User: The target is JGU72_01285, a bacterial UPF0102 protein, or possibly one domain of it.
Target sequence: MGNKLALGAYGEGLAAEFLTAAGMTITHRNWRCRYGELDIVGQIGDEIVFVEVKTRTGRGFGIPAEAVTLDKQGRIRRLALLWLAERAGTYAPIRFDVVSVLIEFGREPVIEHLPGVF
Starting minibinder: GEEEIKELIEKIEKKLGPELKKKFRNFLRIWEKEDDEGAEEALRDLVEALLEIPPDKQAEKLAIGIYRLLILLRRIRAARRRRRRR

Predicted structure:
């Protein structure tokens, strides 16, 4: 019986492995400040990519991009600006992705990567 | 160029309330002095203030606009520094 924190950490680890295999150089995981957290920050080619990981155990909802509310999207964008403010000299374009990780007992995880969804 | 930057600054300022507008102008003033460390602090102060307000579509567009402005400002600063070294 795992708790939600352990499941979320497992899902994020799977997302990180998937993204690395897809060519991302991950620079931060769980970057935190007093205003919130960025799940994964990395770089693919010339772009800095901020990734929100959604770990779920049921199939009752729509595509992962619809699960990130406008409020959450806005917070993620502003947290990304704070992350960038600490890294003077960064000129790269930025992009916001979602990775959905579906974990079901007895089945292989299903990972869906939605690049540039917001 | 510099005209694109001015237009973007005007668009951003129109959407800011008084407190955020002050912080935005302070950032621009320090940036123009080429005080990089001070500009980083001023930008952080502005972004932290943005994080204190509830997000909505307007706040989202402001964040995108500020990021675009930062890219343009940094690119022009880098180009000017290269010319000064010739």
């Amino acid at each position: 019986m795992g708790n939600k924190l352990a499941l979320g950490a497992y899902g994020e680890g799977l997302a990180a492995e998937f993204l690395t295999a897809a060519g991302m150089t991950i620079t931060h995981r769980n970057w935190r400040c007093r205003y919130g957290e960025l799940d994964i920050v990395g770089q693919i080619g010339d772009e800095i990519v901020f990734v929100e990981v959604k770990t779920r155990t049921g199939r009752g909802f729509g595509i992962p991009a619809e699960a990130v509310t406008l409020d959450k999207q806005g917070r993620i964008r502003r947290l990304a600006l704070l992350w960038l403010a600490e890294r003077a000299g960064t000129y790269a374009p930025i992009r916001f992705d979602v990775v959905s990780v579906l974990i079901e007992f007895g089945r292989e995880p299903v990972i869906e990567h939605l690049p540039g969804v917001f | 160029g510099e005209e694109e930057i001015k237009e973007l600054i005007e668009k951003i300022e129109k959407k800011l309330g008084p407190e955020l507008k002050k912080k935005f102008r302070n950032f621009l003033r320090i940036w123009e002095k080429e005080d990089d460390e001070g500009a980083e602090e001023a930008l952080r102060d502005l972004v932290e203030a943005l994080l204190e307000i509830p997000p909505d579509k307007q706040a989202e567009k402001l964040a995108i606009g500020i990021y675009r402005l930062l890219i343009l400002l940094r690119r022009i600063r880098a180009a000017r520094r290269r010319r000064r070294r010739r």
Where is the site?

Advisor: It centers on the target helix spanning L70 to E86, with the following loop, strand residues I94 and F96, and nearby R34 and Y35. The binder meets it mainly with helices 3 and 4. All structures and binding outcomes here are computed predictions, not measurements.

User: Binder Y67, in helix 4, contacts target L81, L84, P93 and I94 and hydrogen-bonds to the A92 backbone. What does Y67L do?

Advisor: It outperforms the start in silico by a wide margin and becomes the incumbent. Leucine gives up the hydrogen bond and nestles against target R77, L81, I94 and F96. Binder E52, L70 and I71 also gain contacts, suggesting that the smaller side chain lets the binder settle closer.

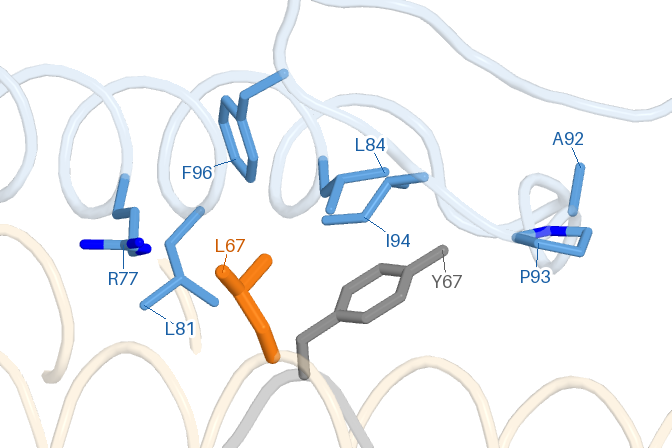
Y67L beside target R77, L81, I94 and F96, with the old side chain gray, the new one orange and target residues blue. The close-ups each come from a single predicted structure, whose polar contacts are dashed; some don't hold up in repeat predictions, and the text doesn't count them.

User: And L67W, replacing that leucine among target R77, L81, I94 and F96?

Advisor: This variant underperforms badly in silico, with no reliable bound arrangement. Since tyrosine also trails leucine, the pocket probably lacks room for a bulky ring.

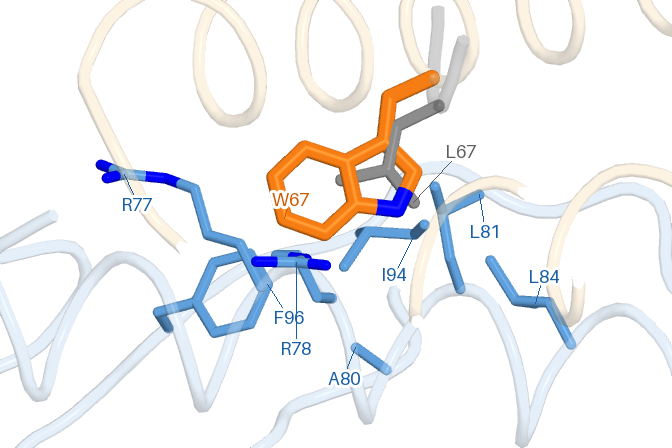
L67W with target R77, L81, L84, I94 and F96.

User: Binder D56, in the loop between helices 3 and 4, has no lasting target contact. How does D56F fare?

Advisor: It falls far behind, underperforming in silico without a dependable placement on the target. No lost contact explains this, though aspartate may help shape the loop.

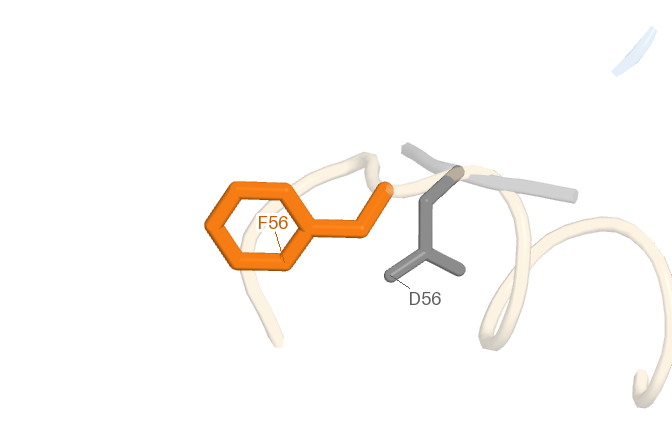
D56F, with no target residue near enough to draw.

User: Binder E40, in helix 3, touches target A88 and hydrogen-bonds to its backbone. What about E40H?

Advisor: In silico, it underperforms heavily. Histidine bonds to the target A85 backbone instead and touches R87 and A88, while binder L50, P55 and L70 lose packing. The ring may nudge the binder out of position.

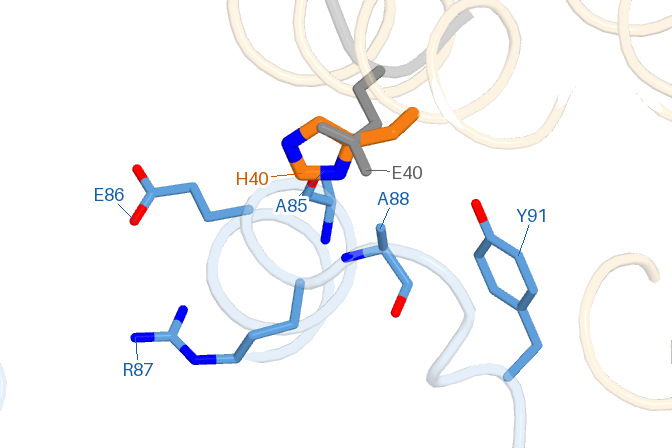
E40H near target A85, E86, R87 and A88.

User: What about W31F with R44K? Binder W31, in helix 2, makes no steady contact, and R44, in helix 3, rests on target L82.

Advisor: The pair outperforms the incumbent in silico and is carried forward. F31 stays off the target, while K44 keeps L82 and adds a salt bridge to target E86. Binder E52 loses its links to target R34 and Y35. The new bridge may help, but neither replacement is tested alone.

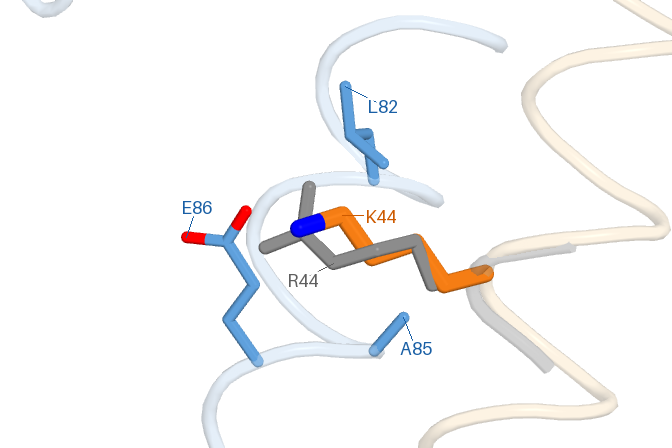
R44K with target L82, A85 and E86.

User: Binder L51, in helix 3, lies against target Y35, R78 and L79. What happens with L51F?

Advisor: This variant outperforms in silico and takes over as incumbent. Phenylalanine keeps those neighbors and also reaches target L82, probably filling this largely hydrophobic patch more completely.

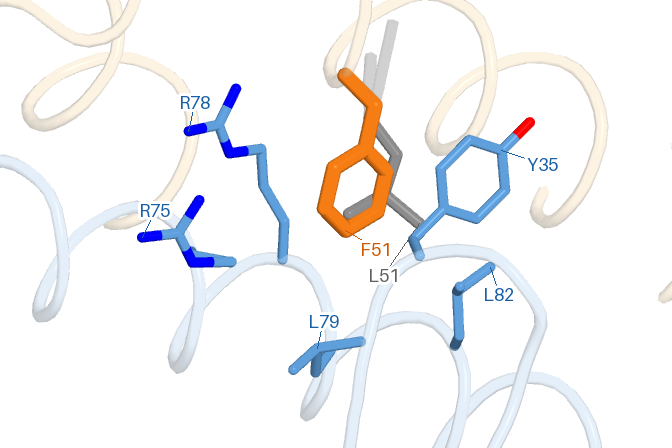
L51F among target Y35, R78, L79 and L82.

User: Binder D36, in helix 3, touches target A88. And D36W?

Advisor: It underperforms sharply in silico. Tryptophan finds no steady partner, binder E48 loses its salt bridge to target R34, and binder R74 loses its backbone bond to target A88. The binder appears to shift, perhaps to accommodate the bulk.

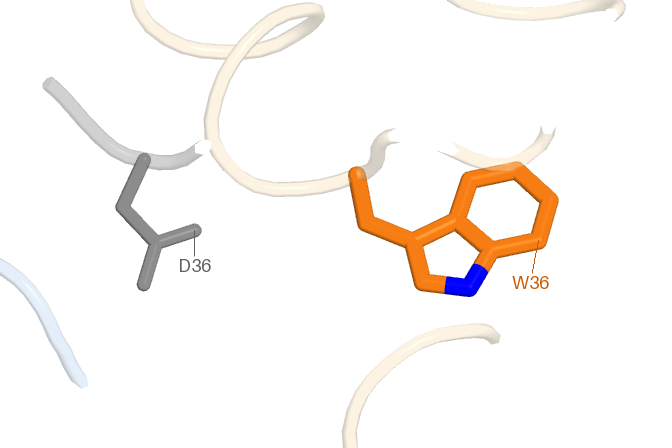
D36W, with the old binder overlaid on the new pose and no target residue close enough to show.

User: Binder D56 still has no steady contact. How does D56F do on the present incumbent?

Advisor: Again it underperforms by a large margin in silico. This time phenylalanine reaches target D71 and R75, so new contacts alone are not enough. Both results could reflect a loop that prefers a small polar residue.

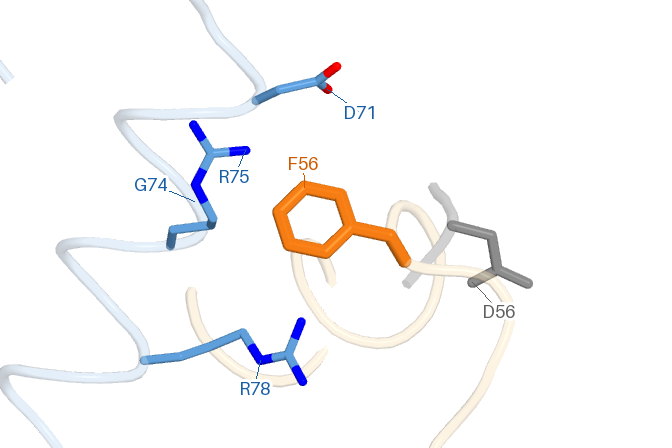
D56F near target D71 and R75, with the old binder overlaid on the new pose.

User: What about E32R in binder helix 2, where the glutamate has no regular target partner?

Advisor: It ties in silico, so the incumbent stays. Arginine has no partner either, which probably explains why the charge reversal is tolerated.

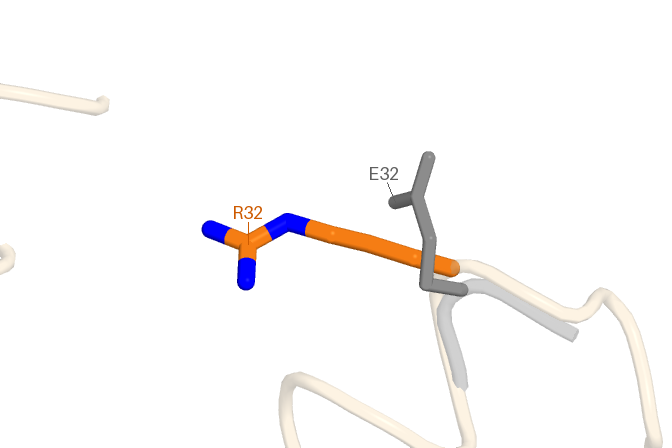
E32R, with no target residue within drawing range.

User: Binder L70, in helix 4, sits against target L84. What does L70Y do?

Advisor: The variant underperforms severely in silico. Tyrosine touches target L81 as well as L84, but binder R74 and R75 lose their backbone bonds to target A88 and Y91. The larger ring may push helix 4 away from that loop.

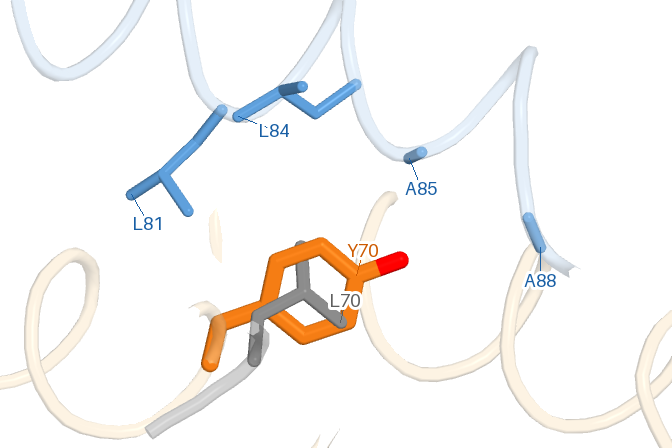
L70Y beside target L81, L84, A85 and A88.

User: In binder helix 3, E40 now contacts target A85 and E86, and L43 contacts A85. What about E40H with L43F?

Advisor: Together they underperform greatly in silico, yielding no trustworthy complex. Two rings may crowd target A85, but E40H alone already fares poorly on an earlier incumbent, so the effect of L43F is unknown.

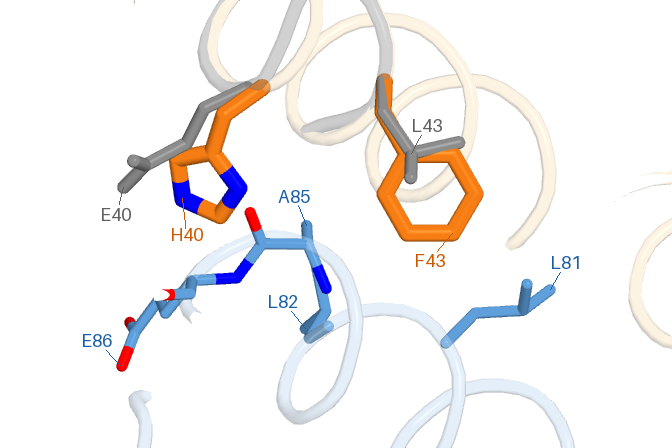
E40H and L43F near target L82, A85 and E86, with the variant overlaid on the earlier design's pose.

User: Binder K57, in helix 4, only grazes target L70. And K57R?

Advisor: The two designs are about level in silico, and the incumbent stands. Arginine keeps the charge and makes no lasting contact, as suits a position that seems peripheral.

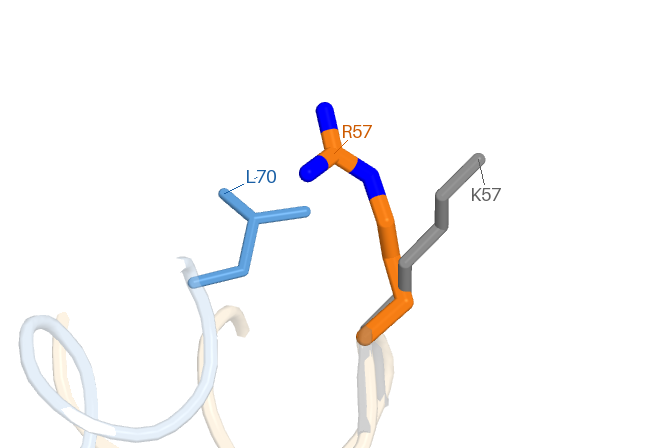
K57R near target L70.

User: Binder R75, in helix 4, leans on target Y91 and hydrogen-bonds to its backbone. How does R75K compare?

Advisor: It roughly matches the incumbent in silico and is not kept. Lysine retains the packing without the hydrogen bond, and binder E48 loses its bridge to target R34. Neither link appears essential.

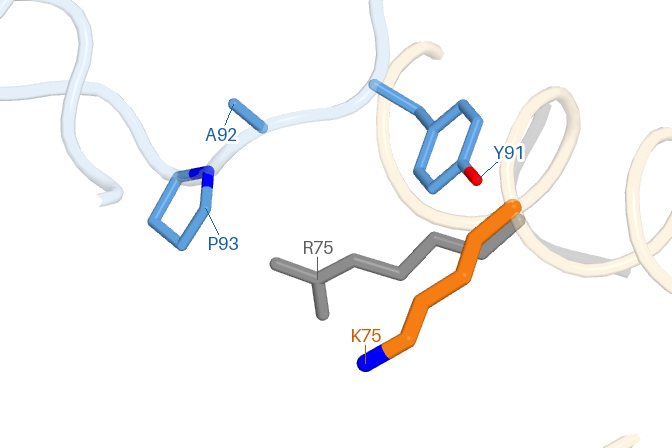
R75K with target Y91, A92 and P93.

User: Returning to binder L70, which meets target L84, what about L70I?

Advisor: It underperforms in silico, though less drastically than tyrosine. Isoleucine loses L84, which binder I71 now touches. Branching nearer the backbone probably spoils its reach, so shape seems to matter as well as size.

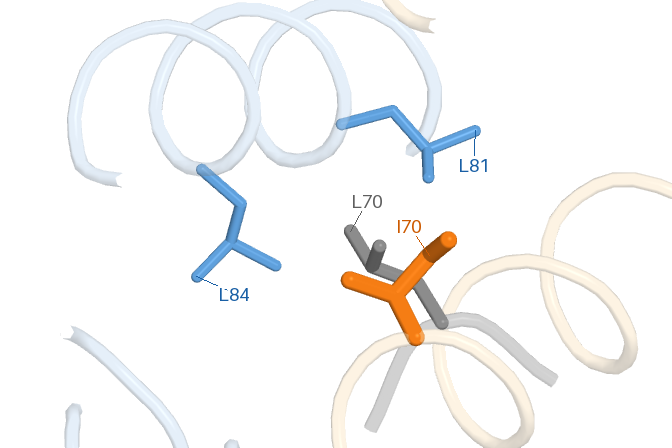
L70I beside target L81 and L84.

User: Binder P55, in the loop before helix 4, rests on target D71. What does P55G do?

Advisor: In silico, it underperforms by a long way. Glycine loses that contact, and binder I71, R74 and R75 lose links to target A88 or Y91. Proline's rigidity may help hold helix 4 in place.

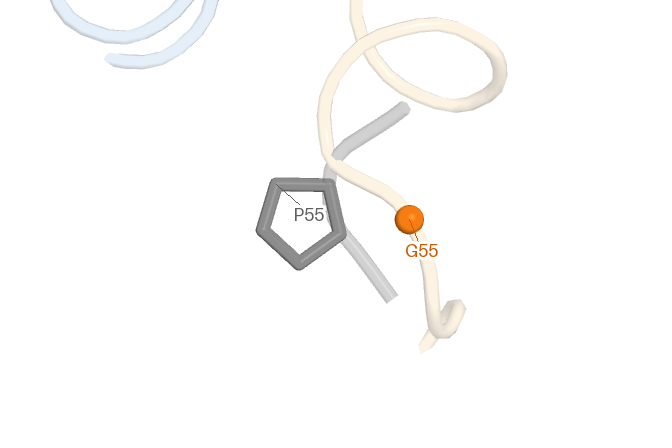
P55G, with the old binder overlaid on the new pose and no target residue near enough to include.

User: Binder L50, in helix 3, hydrogen-bonds through its backbone to target R78. And L50E?

Advisor: This variant underperforms steeply in silico. Glutamate forms a salt bridge with R78, but binder D36, L70 and I71 lose target contacts. Leucine may support the binder's own core, where a charge would be costly.

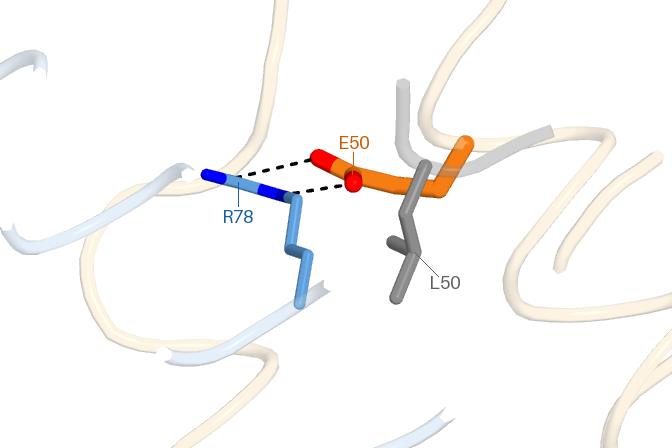
L50E with target R78.

User: Which design is best overall?

Advisor: The one carrying Y67L, W31F, R44K and L51F. It far outperforms the start in silico, with a confidently predicted interface.
Its sequence: GEEEIKELIEKIEKKLGPELKKKFRNFLRIFEKEDDEGAEEALKDLVEALFEIPPDKQAEKLAIGILRLLILLRRIRAARRRRRRR

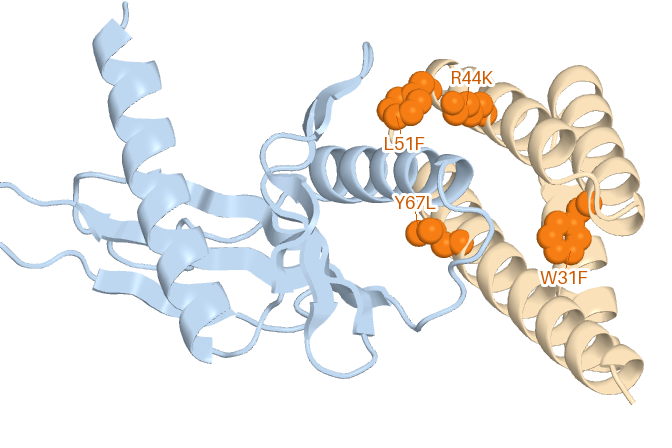
The final complex, with the target pale blue, the binder pale orange and side chains changed from the start as orange spheres.

User: What does this target want from a binder?

Advisor: The predictions favor closely fitted hydrophobic side chains: leucine at binder 67 against target L81, I94 and F96, leucine at 70 against L84, and phenylalanine at 51 against Y35, R78, L79 and L82. Binder L43, V47, I64 and I66 extend this packing along the target helix.

Around that center, the favored design pairs binder K44 with target E86 and binder E60 with target R77, while binder R74 bonds to the target backbone between L84 and T90. Binder positions 32, 57 and 75 tolerate the charged alternatives tried.

The predictions favor keeping binder D36, E40, L50, P55 and D56. They argue against bulky rings at 36, 40, 56, 67 and 70, isoleucine at 70, glycine at 55 and glutamate at 50, even where the replacement makes a new contact.